The starting design, a 63-residue minibinder, sat with two helices and a short strand against bovine lymphocyte antigen 96. All structures and binding outcomes described here were predicted by computation, and none was measured experimentally.

Target sequence: EPREKMWICNSSDASLWYNYCDDMKFPISVKVEPCVTIKGTKGKLHLYYIARRDIQKLYLNLHISIKSMTLPMRKEVICREYGGDYSFCGALKGETVNTTIPFSFQGIRFSPGQYHCVVEAISGNSEEMLFCLNFTIIHYSSLN

Starting design: MTKDEKLLDYLEQLRRFFARKLEELREEGLEGLIPAKEREYDAHLDLAAMIYFVFFGASYAKP

Predicted starting complex, target first:
Amino acid sequence: EPREKMWICNSSDASLWYNYCDDMKFPISVKVEPCVTIKGTKGKLHLYYIARRDIQKLYLNLHISIKSMTLPMRKEVICREYGGDYSFCGALKGETVNTTIPFSFQGIRFSPGQYHCVVEAISGNSEEMLFCLNFTIIHYSSLN
Amino acid sequence: MTKDEKLLDYLEQLRRFFARKLEELREEGLEGLIPAKEREYDAHLDLAAMIYFVFFGASYAKP
């Protein structure tokens, strides 16, 4: 049975959605408004979730896959012990994270096709995985 | 590191990874595939940049 798609955004040029990774179905809402296009986009990323643990140290493991190739995994430190670039750093267990992150994007330049990115969010304190999202990115051909 | 510096660092890591992949083609005598693979790898770099621009709020302006 196909997993339910959690839509992030849609445009004439692209569709973005995610599924929860196996055994990591902890809810998180991810929205992008407006969606990315081949033209430049200024927009907002909206994140909503309820913290299962205190968020003091937090990092993400990024796994990007393109058909027959898996790119090297990338670790991104998001929250340091006493700070971070994001307002949700320092959130306490049970606290609602409702965050908007502005972005400025110069436009899709990768080829039409389907791309996958797995994001694992890990507490730097306990090494516990807090959530895991399997993103799918579709870039549509302009010939239709 | 700033968000923009993190993006540039990852793109450099990826360029090194792709350079190794292109060298593997040369070692196998498959140089004819290199132009197409270079274009493919450039597209992969653009995808990584989109992830950073949208999901991390990076503002790096690609020349």
């Amino acid at each position: 049975e196909p997993r339910e798609k959690m839509w992030i955004c849609n445009s004439s040029d692209a569709s973005l959605w995610y599924n929860y990774c196996d055994d990591m179905k902890f809810p998180i809402s991810v929205k992008v408004e407006p969606c990315v296009t081949i033209k430049g986009t200024k927009g907002k990323l909206h994140l909503y979730y309820i913290a299962r643990r205190d968020i003091q140290k937090l990092y993400l493991n990024l796994h990007i896959s393109i058909k027959s190739m898996t790119l090297p995994m990338r670790k991104e430190v998001i929250c340091r012990e006493y700070g971070g670039d994001y307002s949700f750093c320092g959130a306490l267990k049970g606290e609602t994270v409702n965050t908007t992150i502005p972005f400025s994007f110069q436009g899709i330049r990768f080829s039409p096709g389907q791309y996958h990115c797995v994001v694992e969010a890990i507490s730097g304190n306990s090494e516990e995985m807090l959530f895991c999202l399997n993103f799918t990115i579709i870039h549509y051909s302009s010939l239709n | 590191m700033t968000k923009d510096e993190k993006l540039l660092d990852y793109l450099e890591q990826l360029r090194r990874f792709f350079a190794r992949k292109l060298e593997e083609l040369r070692e196998e005598g498959l140089e004819g595939l290199i132009p197409a693979k270079e274009r493919e790898y450039d597209a992969h770099l653009d995808l990584a940049a989109m992830i950073y621009f949208v999901f991390f709020g990076a503002s790096y302006a690609k020349p």

The binder's first helix ran along target Leu71, Pro72 and Arg74. Its second helix laid Leu47, Met50, Ile51, Val54, Phe55 and Phe56 against a hydrophobic surface formed largely by the target's strands, while its own strand lay beside target Gln106. Each variant was compared with the parent, the best design up to that point.

Bearing p.Asp46Met and p.Ala48Met, the binder of round 1 was predicted to bind far less strongly. In the parent, Asp46 had rested against target Arg109 and Phe110, and Ala48 had grazed target Ile64. The variant could not be placed reliably, so the cause remained unclear.

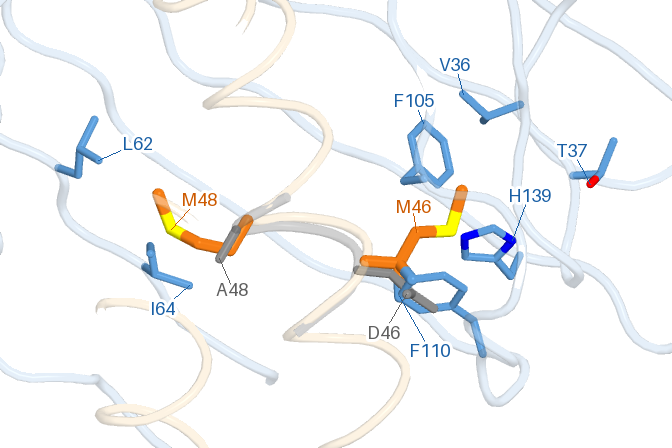
The p.Asp46Met and p.Ala48Met sites near target Ile64 and Phe110, with the old binder overlaid on the new pose, old side chains gray, new ones orange and target residues blue. Dashes in these pictures mark polar contacts in a single prediction; the discussion ignores those that don't recur across predictions.

Round 2 combined p.Ala43Met with p.Val54Glu: a large predicted impairment. Binder residue 43 exchanged target Phe110 for a faint contact with Ser111, residue 54 moved from target Val32 and Phe103 to Phe105, and the pose shifted. A carboxylate among hydrophobic side chains was plausibly costly, although neither substitution was tested alone.

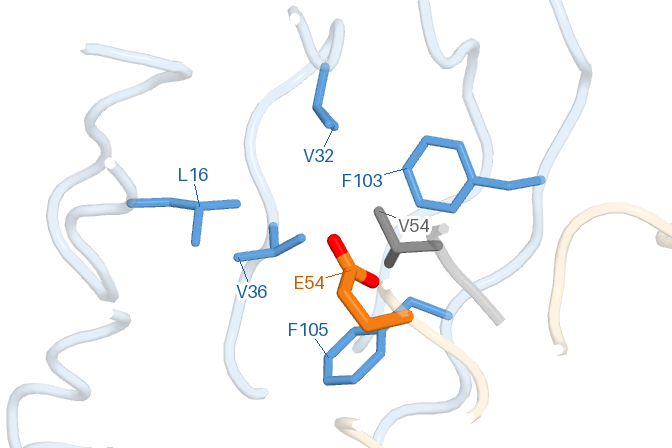
The p.Val54Glu site with target Val32, Phe103 and Phe105.

Benchmarked against the parent, the p.Ala43Asn and p.Phe55Ile variant of round 3 ranked about equally for predicted binding and was not kept. Binder Asn43 retained target Phe110 and added hydrogen bonds to Ser111. Binder Phe55 had packed against target Leu45 and Phe135, whereas isoleucine only brushed its surroundings, so a polar gain may have offset looser packing.

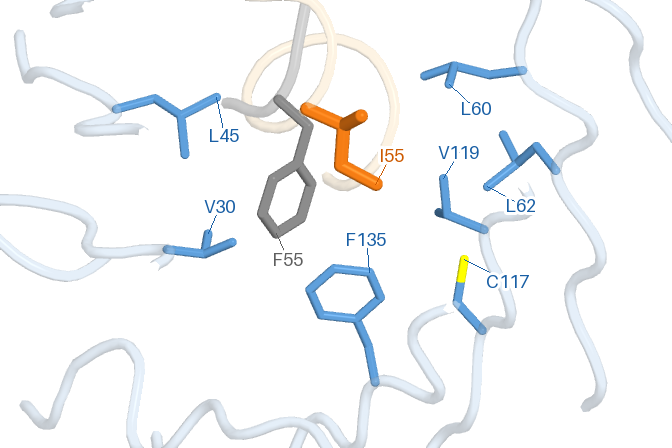
The p.Phe55Ile site with target Leu45, Val119 and Phe135.

With p.Phe53Leu and p.Gly57Val, the binder of round 4 was expected to bind far less strongly. Residue 53 stayed on target Phe105, while the light contacts of binder residue 57 moved from target Ile101 and Pro102 toward Tyr86. Binder Gln13 also lost its hydrogen bond to target Arg74. Valine may have strained a loop suited to glycine's flexibility.

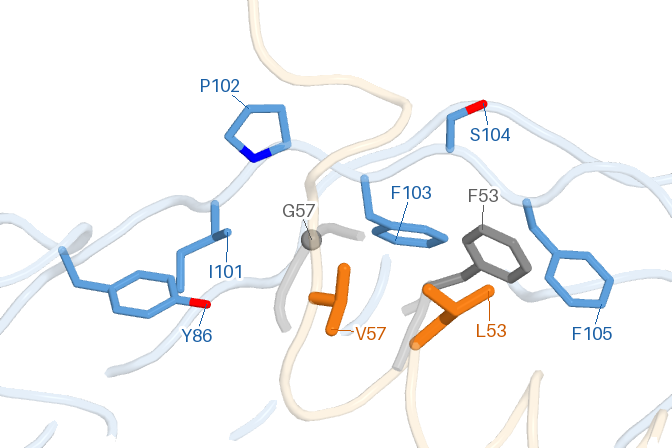
The p.Phe53Leu and p.Gly57Val sites with target Tyr86, Phe103 and Phe105.

Round 5 tested p.Phe56Met alone: a large loss in modelled binding. Methionine kept target Ile78 and the backbone hydrogen bond to Tyr86, but lay against target Glu76 instead of Leu60 and Leu62. The aromatic ring apparently filled the space beside these leucines better than a flexible chain could.

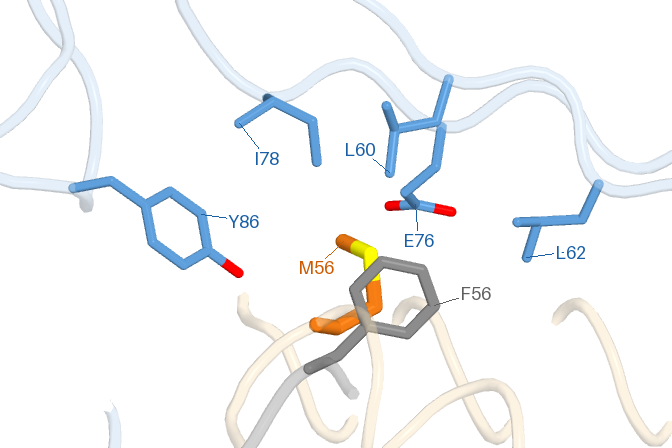
The p.Phe56Met site with target Leu60, Leu62, Glu76 and Ile78.

Set against the parent, the p.Leu47Met and p.Met50Val variant of round 6 ranked far lower for predicted binding. Binder Leu47 had contacted target Ile66, Phe110 and Tyr115, and Met50 had reached target Phe105, Phe110 and Ile137. No dependable pose emerged, leaving valine's shorter reach and lower helix propensity as only a possible explanation.

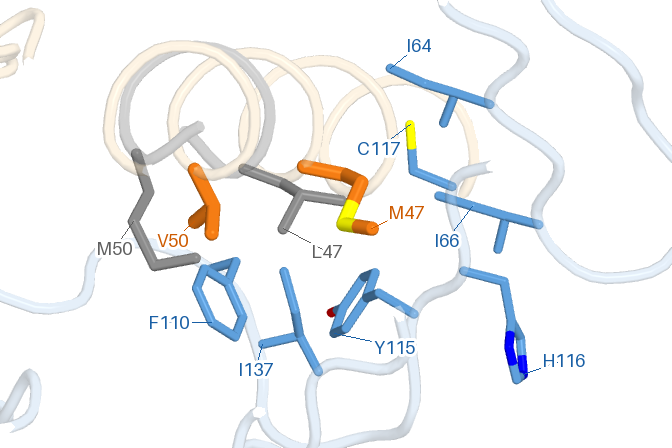
The p.Leu47Met and p.Met50Val sites with target Ile66, Phe110, Tyr115 and Ile137.

Carrying p.Ala61Lys, the binder of round 7 probably bound less strongly in the prediction. Alanine had sat closely against target Gln106, which lysine only skimmed. A small side chain may have suited this strand position better.

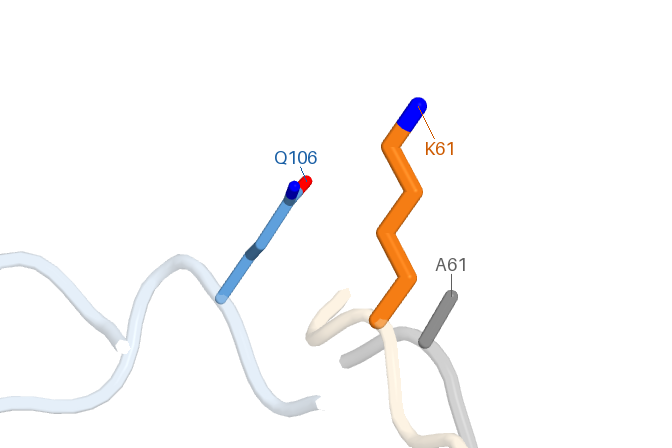
The p.Ala61Lys site beside target Gln106.

Round 8 paired p.Leu14Phe with p.Tyr41Val: a large computed impairment. Binder Leu14 had covered target Leu71 and Pro72, and Tyr41 had met target Met69 in the same loop. Altering both may have spoiled the fit around that loop, but the variant's position was too uncertain to show this.

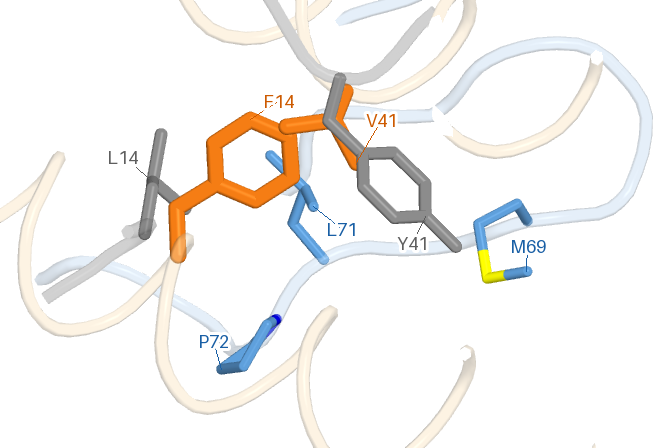
The p.Leu14Phe and p.Tyr41Val sites with target Met69, Leu71 and Pro72.

Relative to the parent, the p.Tyr41Val and p.Lys62Tyr variant of round 9 probably ranked lower for predicted binding. Binder residue 41 lost target Met69 and found no stable replacement, while Tyr62 leaned on target Arg109, which lysine had scarcely reached. Binder Leu47 and Ile51 also parted from target Ile66 and Ile64, respectively, so lost hydrophobic packing may have outweighed the gains.

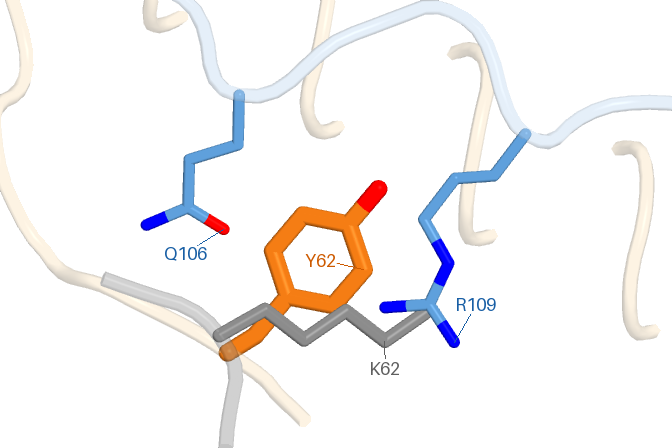
The p.Lys62Tyr site with target Gln106 and Arg109.

Bearing p.Tyr52Phe and p.Ser59His, the binder of round 10 was predicted to bind with roughly unchanged strength, and the parent was retained. Binder Phe52 still lay against target Leu62 and Glu76 but lacked tyrosine's hydrogen bond to the latter. Binder His59 met target Ser104 more fully than serine had. The hydrogen bond therefore seemed either dispensable or compensated.

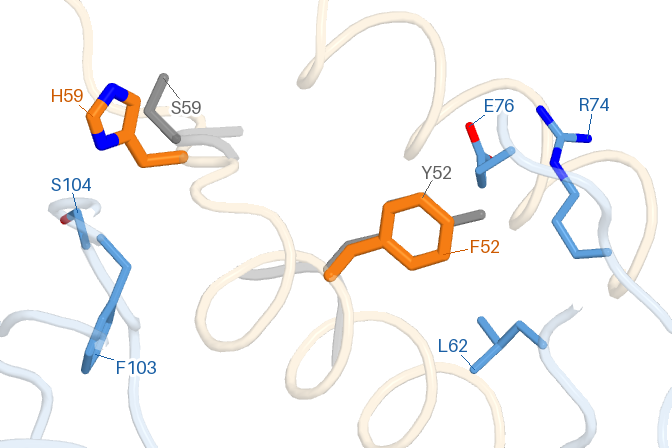
The p.Tyr52Phe and p.Ser59His sites with target Leu62, Glu76 and Ser104.

Round 11 combined p.Ala43Ser with p.Phe55Ile: a predicted improvement, which became the parent. Binder Ser43 kept target Phe110 and gained hydrogen bonds to the backbone and side chain of target Ser111, while Ile55 again made only glancing contacts. This variant differed from that of round 3 only at position 43, suggesting that serine fitted better than asparagine. Their matching contacts did not reveal why.

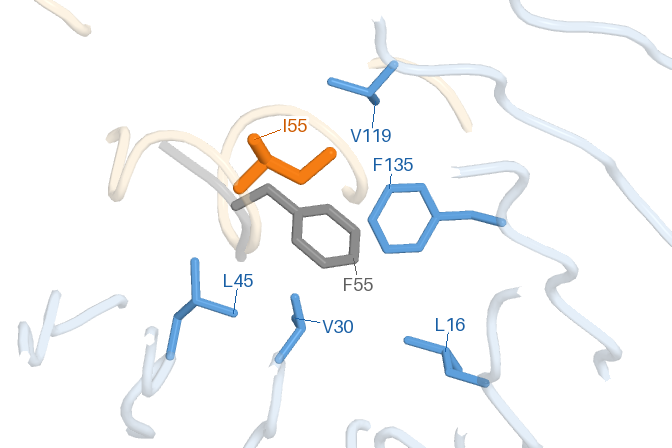
The p.Phe55Ile site with target Val30, Leu45, Val119 and Phe135.

Benchmarked against this parent, the p.Ile51Trp and p.Tyr60Asn variant of round 12 ranked about equally for modelled binding and was set aside. Tryptophan kept isoleucine's contacts with target Ile64, Cys117 and Ile137 and reached others, including Tyr115 and Phe135. Binder Asn60 formed hydrogen bonds to the backbone of target Ser104 and Gln106, where tyrosine had made no lasting contact. Packing lost at binder Ser43, Met50 and Val54 may have cancelled these gains.

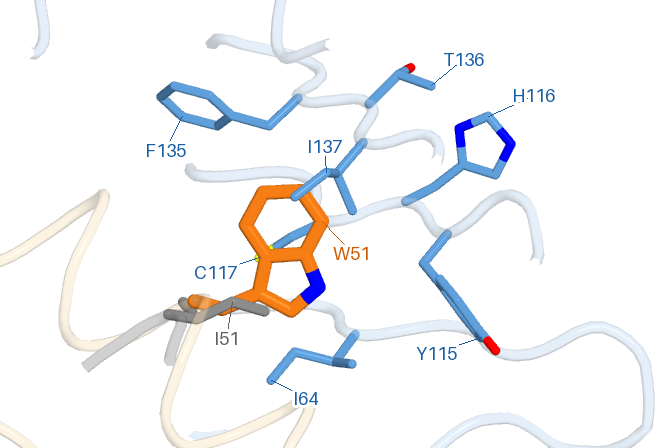
The p.Ile51Trp site with target Ile64, Tyr115, Cys117 and Phe135.

With p.Ile55Met, the binder of round 13 was predicted to bind slightly more strongly, and the substitution was carried forward. Methionine settled against target Val119, which isoleucine had only brushed, and binder Val54 gained contact with target Val32. The longer, unbranched chain presumably reached this hydrophobic surface more easily.

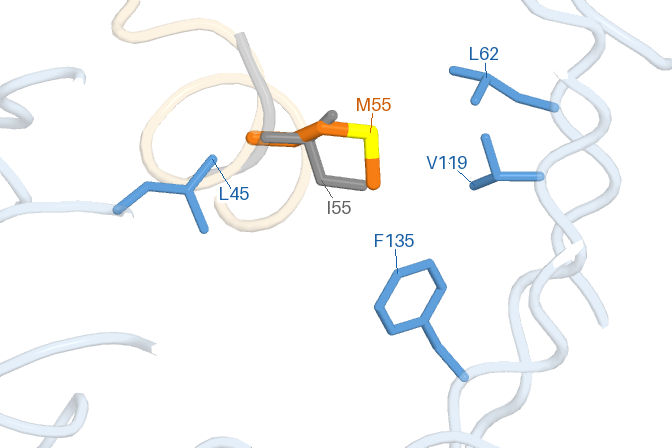
The p.Ile55Met site with target Leu45, Val119 and Phe135.

Round 14 joined p.Leu47Ala to p.Phe53Ala: an improvement in computed binding, and both were kept. Binder Ala47 gave up target Ile66 but retained Phe110 and Tyr115, while Ala53 only grazed target Phe105, on which the ring had rested. Binder Tyr10 and Asp46 gained target Leu62 and Ile108, respectively. Smaller, helix-favoring residues may have let the binder seat better, although the local contacts did not explain the gain.

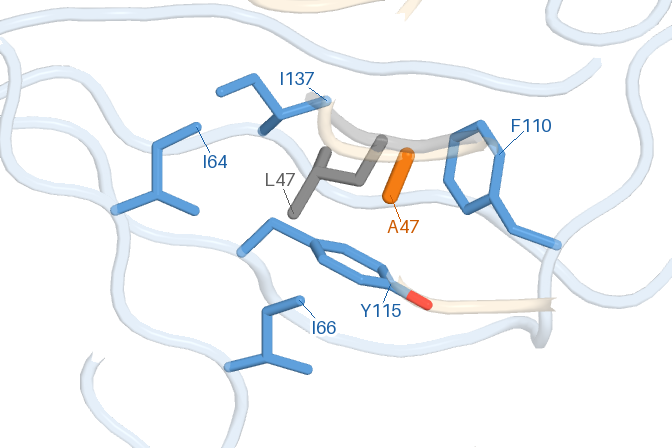
The p.Leu47Ala site with target Ile66, Phe110 and Tyr115.

Compared with the updated parent, the p.Leu14Trp and p.Val54Met variant of round 15 ranked lower for predicted binding. Tryptophan, like leucine, contacted target Leu71 and Pro72, but neighboring binder Phe18 lost target Leu71. Binder Met54 kept target Phe103 and traded Phe105 for Leu16. Extra bulk at either position may have disturbed the surrounding fit.

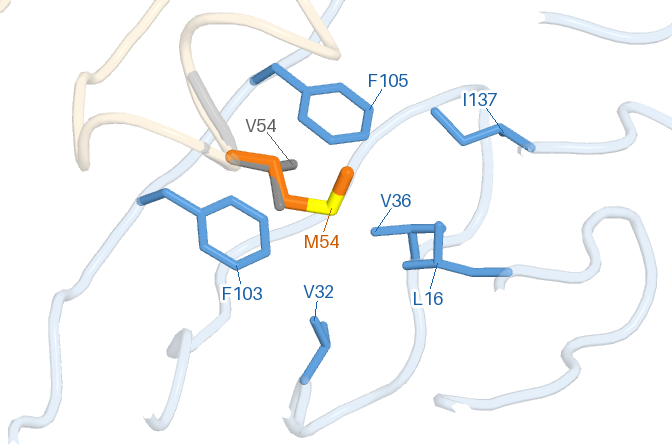
The p.Val54Met site with target Leu16, Phe103 and Phe105.

Carrying p.Ile51Phe and p.Val54Tyr, the binder of round 16 was expected to bind less strongly. Both rings kept their predecessors' contacts, with Phe51 adding target Tyr115 and His116, and Tyr54 adding target Val32 and Val36, including a hydrogen bond to the latter's backbone. However, binder Asp46 lost target Phe110 and binder Phe56 lost target Leu62, suggesting that the rings were accommodated at a cost elsewhere.

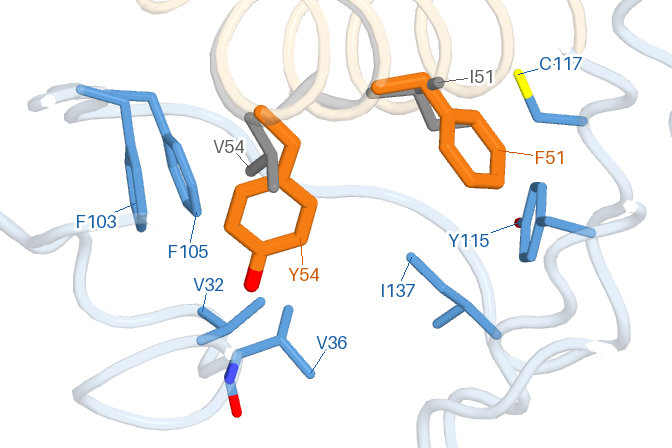
The p.Ile51Phe and p.Val54Tyr sites with target Val32, Val36, Tyr115 and Cys117.

The best design overall was that of round 14, which carried p.Ala43Ser, p.Leu47Ala, p.Phe53Ala and p.Phe55Met relative to the start and ranked far above it for predicted binding.

Final design: MTKDEKLLDYLEQLRRFFARKLEELREEGLEGLIPAKEREYDSHLDAAAMIYAVMFGASYAKP

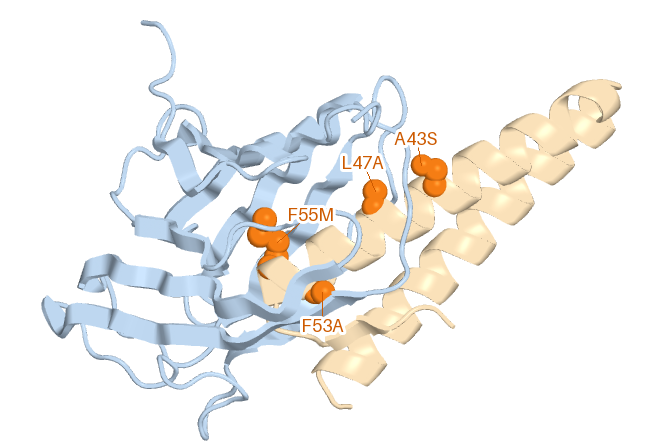
The final complex, with the target pale blue, the binder pale orange and side chains that differ from the start as orange spheres.

Taken together, the predictions favored a hydrophobic second helix with polar contacts around it. In the confidently modelled final interface, binder Met50, Ile51, Val54, Met55 and Phe56 formed the core. Binder Asp9 and Gln13 held target Arg74, binder Leu14 covered target Leu71 and Pro72, and the binder's strand paired with the backbone of target Ser104 and Gln106.

The clearest preferences in the binder were phenylalanine over methionine at 56 and a small hydrogen-bonding serine at 43. Methionine was slightly favored over isoleucine at 55, alanine probably over lysine at 61, and alanines as a pair at 47 and 53. On the evidence of paired substitutions only, the predictions argued against charge or added bulk at 54, aromatic residues at 14, valine at 41, 50 or 57, and methionines at 46 and 48. They favored a close fit over size, since enlarging the core side chains added contacts without improving predicted binding.